Side-chain substitutions in a minibinder against a Bacillales Hsp90 activator homologue

The surface covered by this binder combines a helix bearing methionines and charged side chains, an adjoining aromatic patch, and a loop that presents a tyrosine. It belongs to the Activator of Hsp90 ATPase homologue 1/2-like C-terminal domain-containing protein from Bacillales.

Target: MEHNTIEQEIFIDAPVQKVWEFVSAPAWWVGENGPDHITIDGNRVVAECKYGRFPVLIETTNAPSSIACRWASSYPGEEPKAGNSTLVEFSLTPENGGTQLKVTESGFAHLDAPESDQIRFFEENSEGWSMMLNVIKDRAQ

Starting binder, 68 residues: RELVEQVRRMMERAQERLRALGLPPLAEELARLEPSPEMAIALWPAMRNVRAGDPERMREWVEDMRRR

Structure prediction before any mutation:
Amino acid sequence: MEHNTIEQEIFIDAPVQKVWEFVSAPAWWVGENGPDHITIDGNRVVAECKYGRFPVLIETTNAPSSIACRWASSYPGEEPKAGNSTLVEFSLTPENGGTQLKVTESGFAHLDAPESDQIRFFEENSEGWSMMLNVIKDRAQ
Amino acid sequence: RELVEQVRRMMERAQERLRALGLPPLAEELARLEPSPEMAIALWPAMRNVRAGDPERMREWVEDMRRR
């Protein structure tokens, strides 16, 4: 329960529209410079890179402020569904010429896995988002 | 911004998982690498391969980390 939702944020010294162009790219966090290949079918995006295949379901988009998608980050290659997936949301707020970017990933406590695995996945993805927020900041500024 | 420390922590998690998957020699290879900032962008996507437990992808990933 206490390991259900990751919430992290970072200030990026770049306009909201520039940050939005980066974070709204389908499955942008897959691969080192985005995915090597993308297949798009409606709201379903399959991103491929040397690390594997990552189906992502885009659920909402409110340009330039937010995008939400679902993925099975703990079960590579699997289609997102109840029990294997988490919800990822990016929210952008203008702030004095820059952008406050927030990421949340929720649903770890509902994964079909032992609690120890749920906590491990939560902790691993917390580190991952911390690294990726710095990547976005470096690239957008 | 302590990127190397983040890399170290993720490498340690990967080592633990590799041992749990029955791949101790690969975990030892990873343990001998010094954490570097160049590893950061690859670590989190590669944890997906560790979760899948595919030994061939794991070996390719460790070799990739060695080159960084």

All structures and changes in binding here were computed, not measured. Each mutant was built from and compared with the reference, meaning the best design so far. Substitutions are always in the binder.

1. R17D+A42K changed an arginine in helix 1, close to the like charge of target R120, and an alanine in helix 3 that rested on target Y51. Predicted binding deteriorated. No reliable pose emerged, so contacts could not explain the loss, though lysine may have been too large beside Y51.

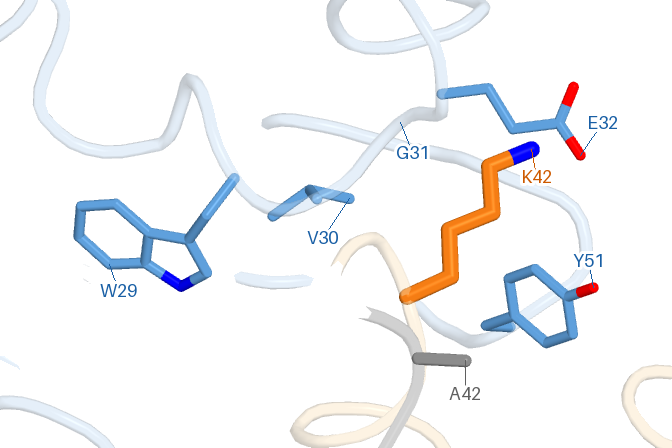
A42K near target E32 and Y51, with the old side chain gray, the new one orange and target residues blue. Here and below, any dashes link polar atoms that lie close in one sampled model; some don't hold up in repeat predictions, and the text doesn't count them.

2. R17G+I41V removed the same arginine and shortened a helix 3 isoleucine that touched target E32 and V135. The mutant was predicted to preserve affinity. Glycine made no lasting contact and valine kept only E32, so removing the charge repulsion brought no net benefit in this pairing.

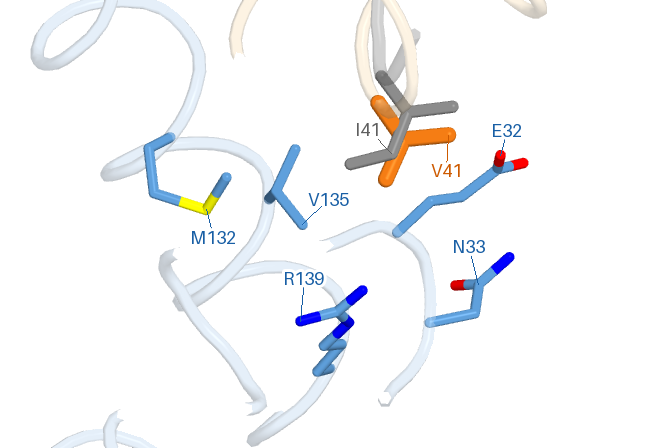
I41V beside target E32 and V135.

3. R17Y+E60A replaced the arginine facing target R120 and a helix 4 glutamate with no stable partner. According to the prediction, this mutant bound far better, and it became the reference. Y17 hydrogen-bonded to target R120 and E124 and lay against E124, while A60 only grazed target K50 and Y51. Trading repulsion for hydrogen bonds is the likely explanation, although neither substitution was tested alone.

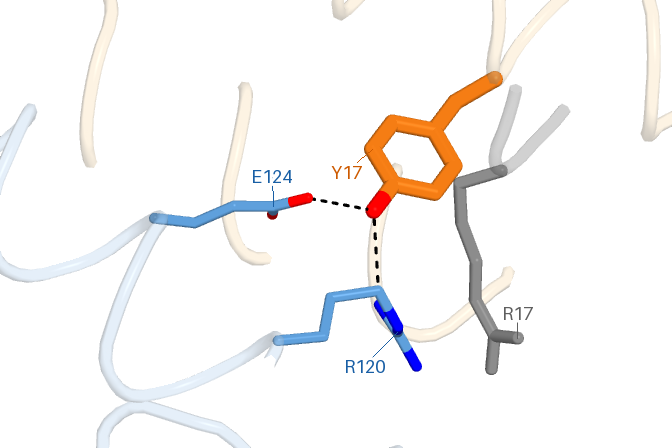
R17Y beside target R120 and E124.

4. W61F reduced a helix 4 ring that leaned on target Y51. The complex was expected to form more readily, and F61 was carried forward. Phenylalanine still met Y51, and binder I41 gained contact with target R139. The smaller ring may have let the binder settle more comfortably.

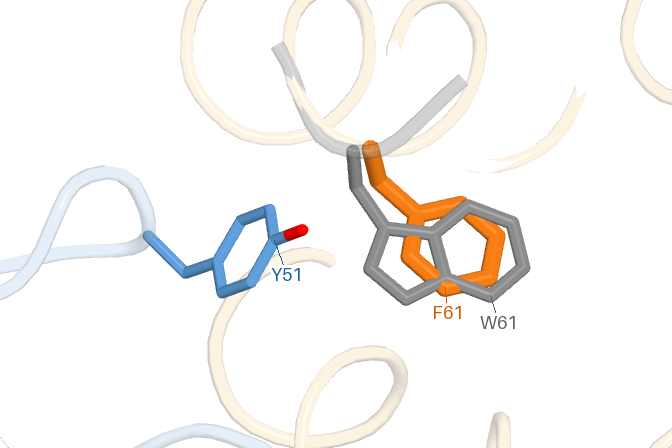
W61F beside target Y51.

5. Q6H+R48Y altered a helix 1 glutamine, which hydrogen-bonded to target S130 and N134, and a helix 3 arginine lying against target W71 and S73. Modelled binding remained comparable. H6 bonded to target E127 instead, and Y48 kept the arginine's partners while adding a hydrogen bond to target N125. Binder W44 lost its packing against N125, so gains and losses may have cancelled.

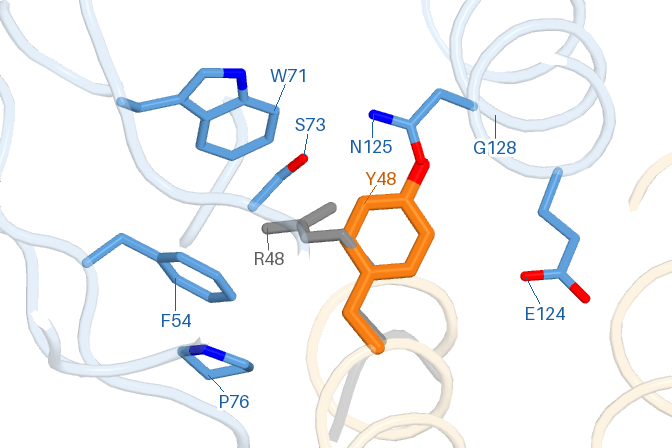
R48Y among target W71, S73 and N125.

6. N49V+R51H changed two helix 3 residues: N49 touched target P76, while R51 formed a salt bridge with target E124 and hydrogen bonds to S74 and N125. The pair was predicted to lower affinity sharply. V49 met target Y51, and H51 bonded to target R120 and E124 without reproducing the arginine's network. Histidine's shorter, mostly neutral side chain is a plausible cause, but valine, a poor helix former, may have contributed.

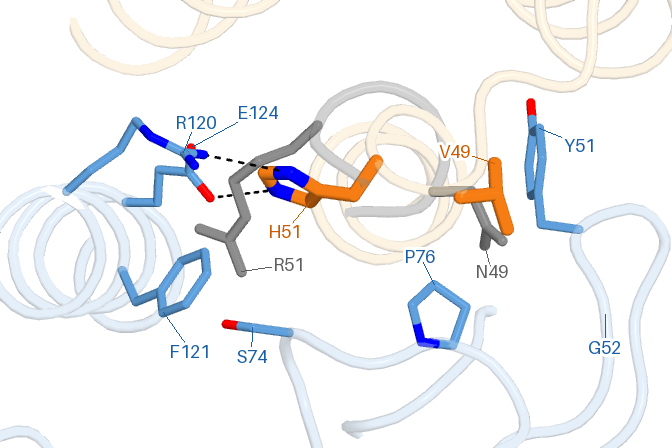
N49V+R51H near target Y51, P76, R120 and E124.

7. Y17N+W44H replaced the tyrosine bonded to target R120 and E124, plus a helix 3 tryptophan nestled among target W71, N125, G128, W129, M131 and M132. In the prediction, the mutant bound far worse than the reference. N17 kept only a hydrogen bond to E124, and H44 touched only G128. Shrinking both aromatics probably sacrificed packing that nothing replaced, though their shares could not be separated.

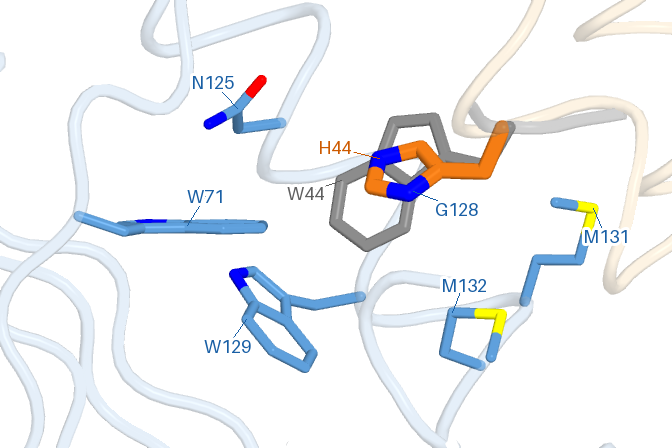
W44H among target W71, G128 and M132.

8. I41P put proline early in helix 3, where isoleucine was contacting target G31, M132 and R139. The complex was expected to form much less readily. Proline touched only target V135, and binder L3 lost target N134 and V135. The penalty may have reflected how this particular reference was seated, more than any general intolerance of proline.

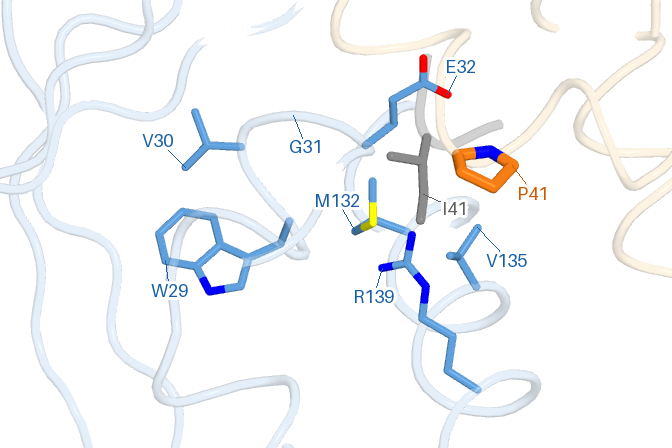
I41P near target G31, M132, V135 and R139.

9. M47F+R48L changed neighbours in helix 3: a methionine that scarcely reached target E124 and the arginine on target W71 and S73. Computed binding improved, making this the new reference. F47 rested against E124, and L48 against target F54 and W71. Leucine plausibly suited that aromatic patch while phenylalanine covered the glutamate's nonpolar stem, but the gain belonged to the pair.

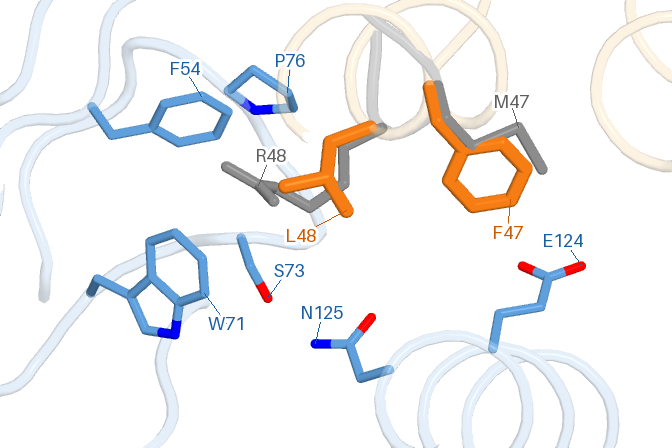
M47F+R48L beside target F54, W71 and E124.

10. A46F enlarged a helix 3 alanine whose backbone hydrogen-bonded to that of target Y51. The substitution was predicted to be strongly affinity-lowering. That bond disappeared, F46 found no stable partner, and binder A52 lost target P76. There was probably no room for a ring where the two backbones approached so closely.

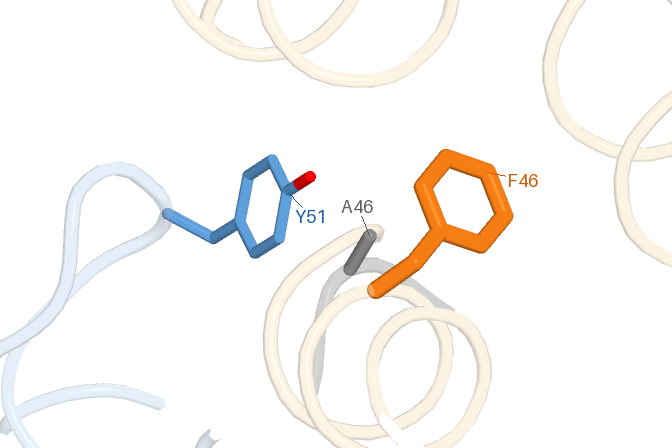
A46F beside target Y51.

11. I41M+W44T replaced the isoleucine, now on target G31 and E32, and the tryptophan contacting target V30, W71, N125, G128 and M132. By the prediction, the mutant bound about as well as the reference. T44 made only marginal contact, but M41 spread across target W28, W29, E32, M132, V135 and R139. The flexible methionine may have compensated for the missing tryptophan.

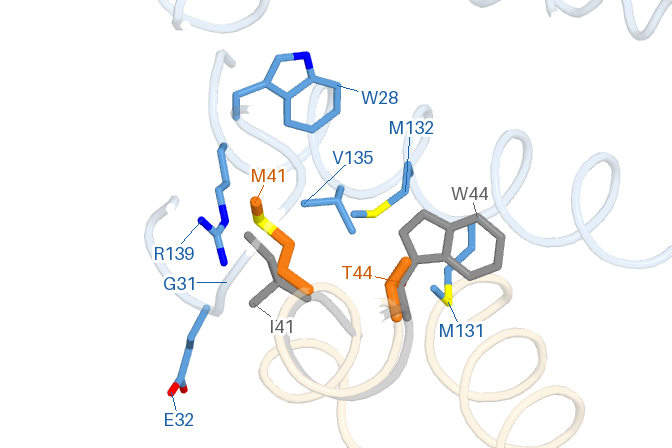
I41M+W44T near target W28, M131, M132 and V135.

12. I41P+N49A changed the residues touching target G31 and E32, and target P76, respectively. The complex was expected to form about as readily. P41 lay against target E32 and V135, while A49 merely brushed target Y51 and P76. Neither original side chain appeared essential in this background.

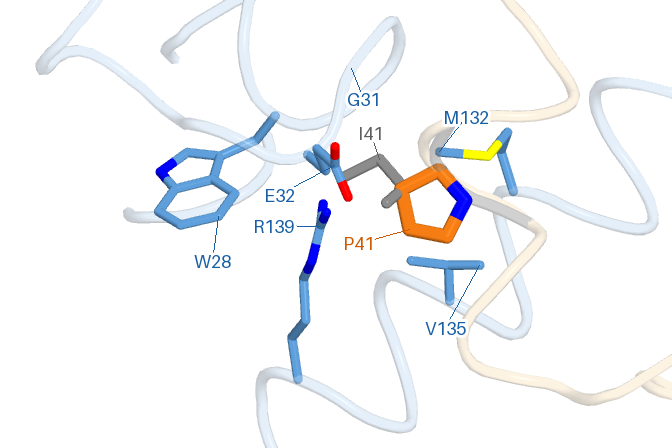
I41P near target G31, E32 and V135.

13. V7M lengthened a helix 1 valine at the fringe of target M131. Predicted binding stayed comparable. Methionine also only skimmed M131, suggesting that the extra length found little to hold.

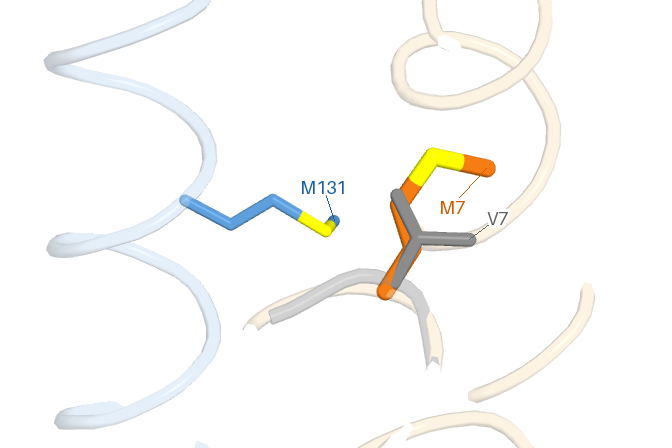
V7M beside target M131.

14. P45A+N49F replaced a helix 3 proline on target V30, Y51 and F54, and the asparagine on target P76. The mutant was modelled as affinity-preserving. A45 gave up V30, whereas F49 reached target G52, R53 and F54 as well as P76. Either the changes offset each other or these contacts mattered little.

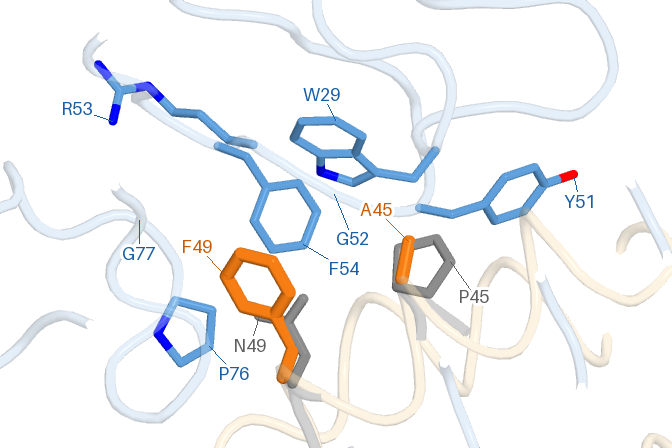
P45A+N49F near target Y51, R53, F54 and P76.

15. I41P alone removed the isoleucine on target G31 and E32, this time with binder F47 and L48 present. According to the prediction, it bound much like the reference. Proline contacted target E32 and V135, and binder L3 kept its contacts. The contrast with mutant 8 may have arisen because isoleucine no longer had target M132 and R139 to lose.

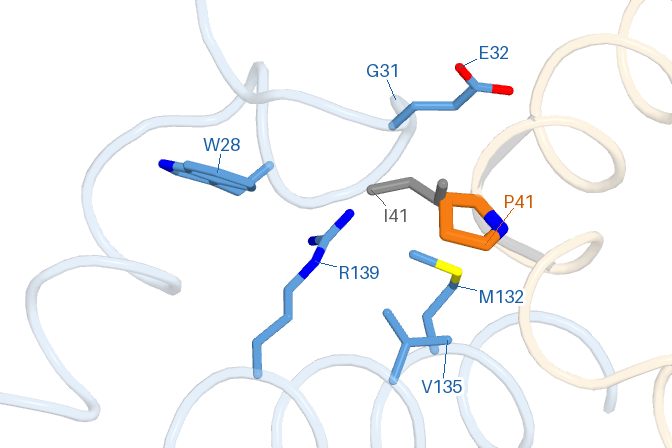
I41P among target E32, M132, V135 and R139.

16. A42D+P45A altered two residues resting on target Y51, the proline also touching target V30 and F54. The complex was expected to form about as readily as before. D42 retained Y51 and hydrogen-bonded to the backbone of target E32, while A45 again lost V30. The new bond may have been offset by that loss or by bringing two acids together.

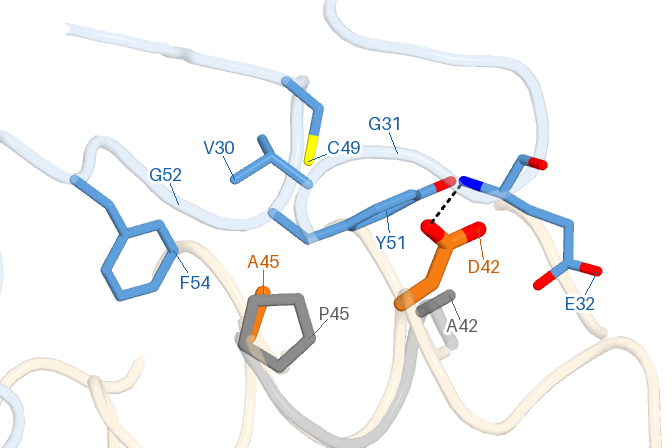
A42D+P45A near target V30, E32, Y51 and F54.

17. E2R reversed a charge in helix 1 that hardly reached target N134. Computed binding remained comparable. Arginine made only glancing contact with target S130 and N134, so the position was probably too peripheral to matter.

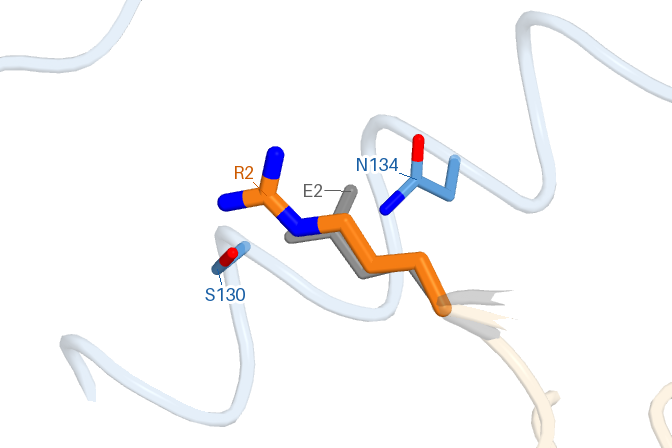
E2R near target S130 and N134.

18. Q6E+F61R put charges in place of the glutamine bonded to target S130 and N134 and the phenylalanine on target Y51. The pair was predicted to lower affinity greatly. E6 kept a hydrogen bond to S130 but lost those to its backbone and to N134. R61 bonded to the backbone of target Y51, while binder A46 and R57 lost their bonds to the target backbone from C49 to Y51. Either disrupted network could have been responsible.

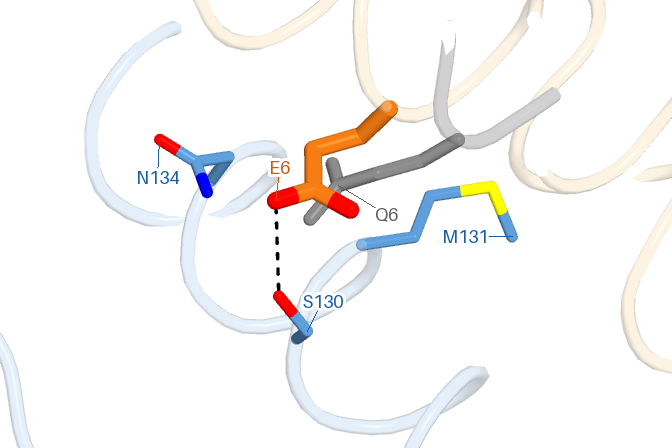
Q6E beside target S130, M131 and N134.

The best design was mutant 9, carrying R17Y+M47F+R48L+E60A+W61F. It had a confidently modelled interface and was predicted to bind far better than the start.

Final binder: RELVEQVRRMMERAQEYLRALGLPPLAEELARLEPSPEMAIALWPAFLNVRAGDPERMRAFVEDMRRR

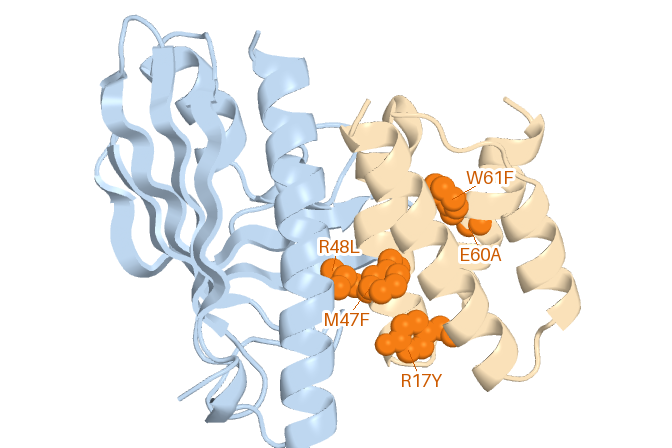
The final complex, with the target pale blue, the binder pale orange and side chains that differ from the start as orange spheres.

The predictions favored a binder centred on a largely nonpolar helix 3, with W44 and L48 against target W71, F47 over target E124, and R51 supplying a salt bridge to that glutamate. On the flanks, they favored neutral hydrogen-bonding side chains, Y17 for target R120 and E124 and Q6 for target S130 and N134. Around target Y51, they preferred small A46 and A60 with an aromatic F61. Of these preferences, only those at 46 and 61 were isolated by single substitutions.

Binder positions 2, 7, 45 and 49 accepted some variation, while tolerance at 41 depended on the background. The predictions argued against bulk at 46, against shrinking 17 and 44 together, and against the combinations R17D+A42K, N49V+R51H and Q6E+F61R.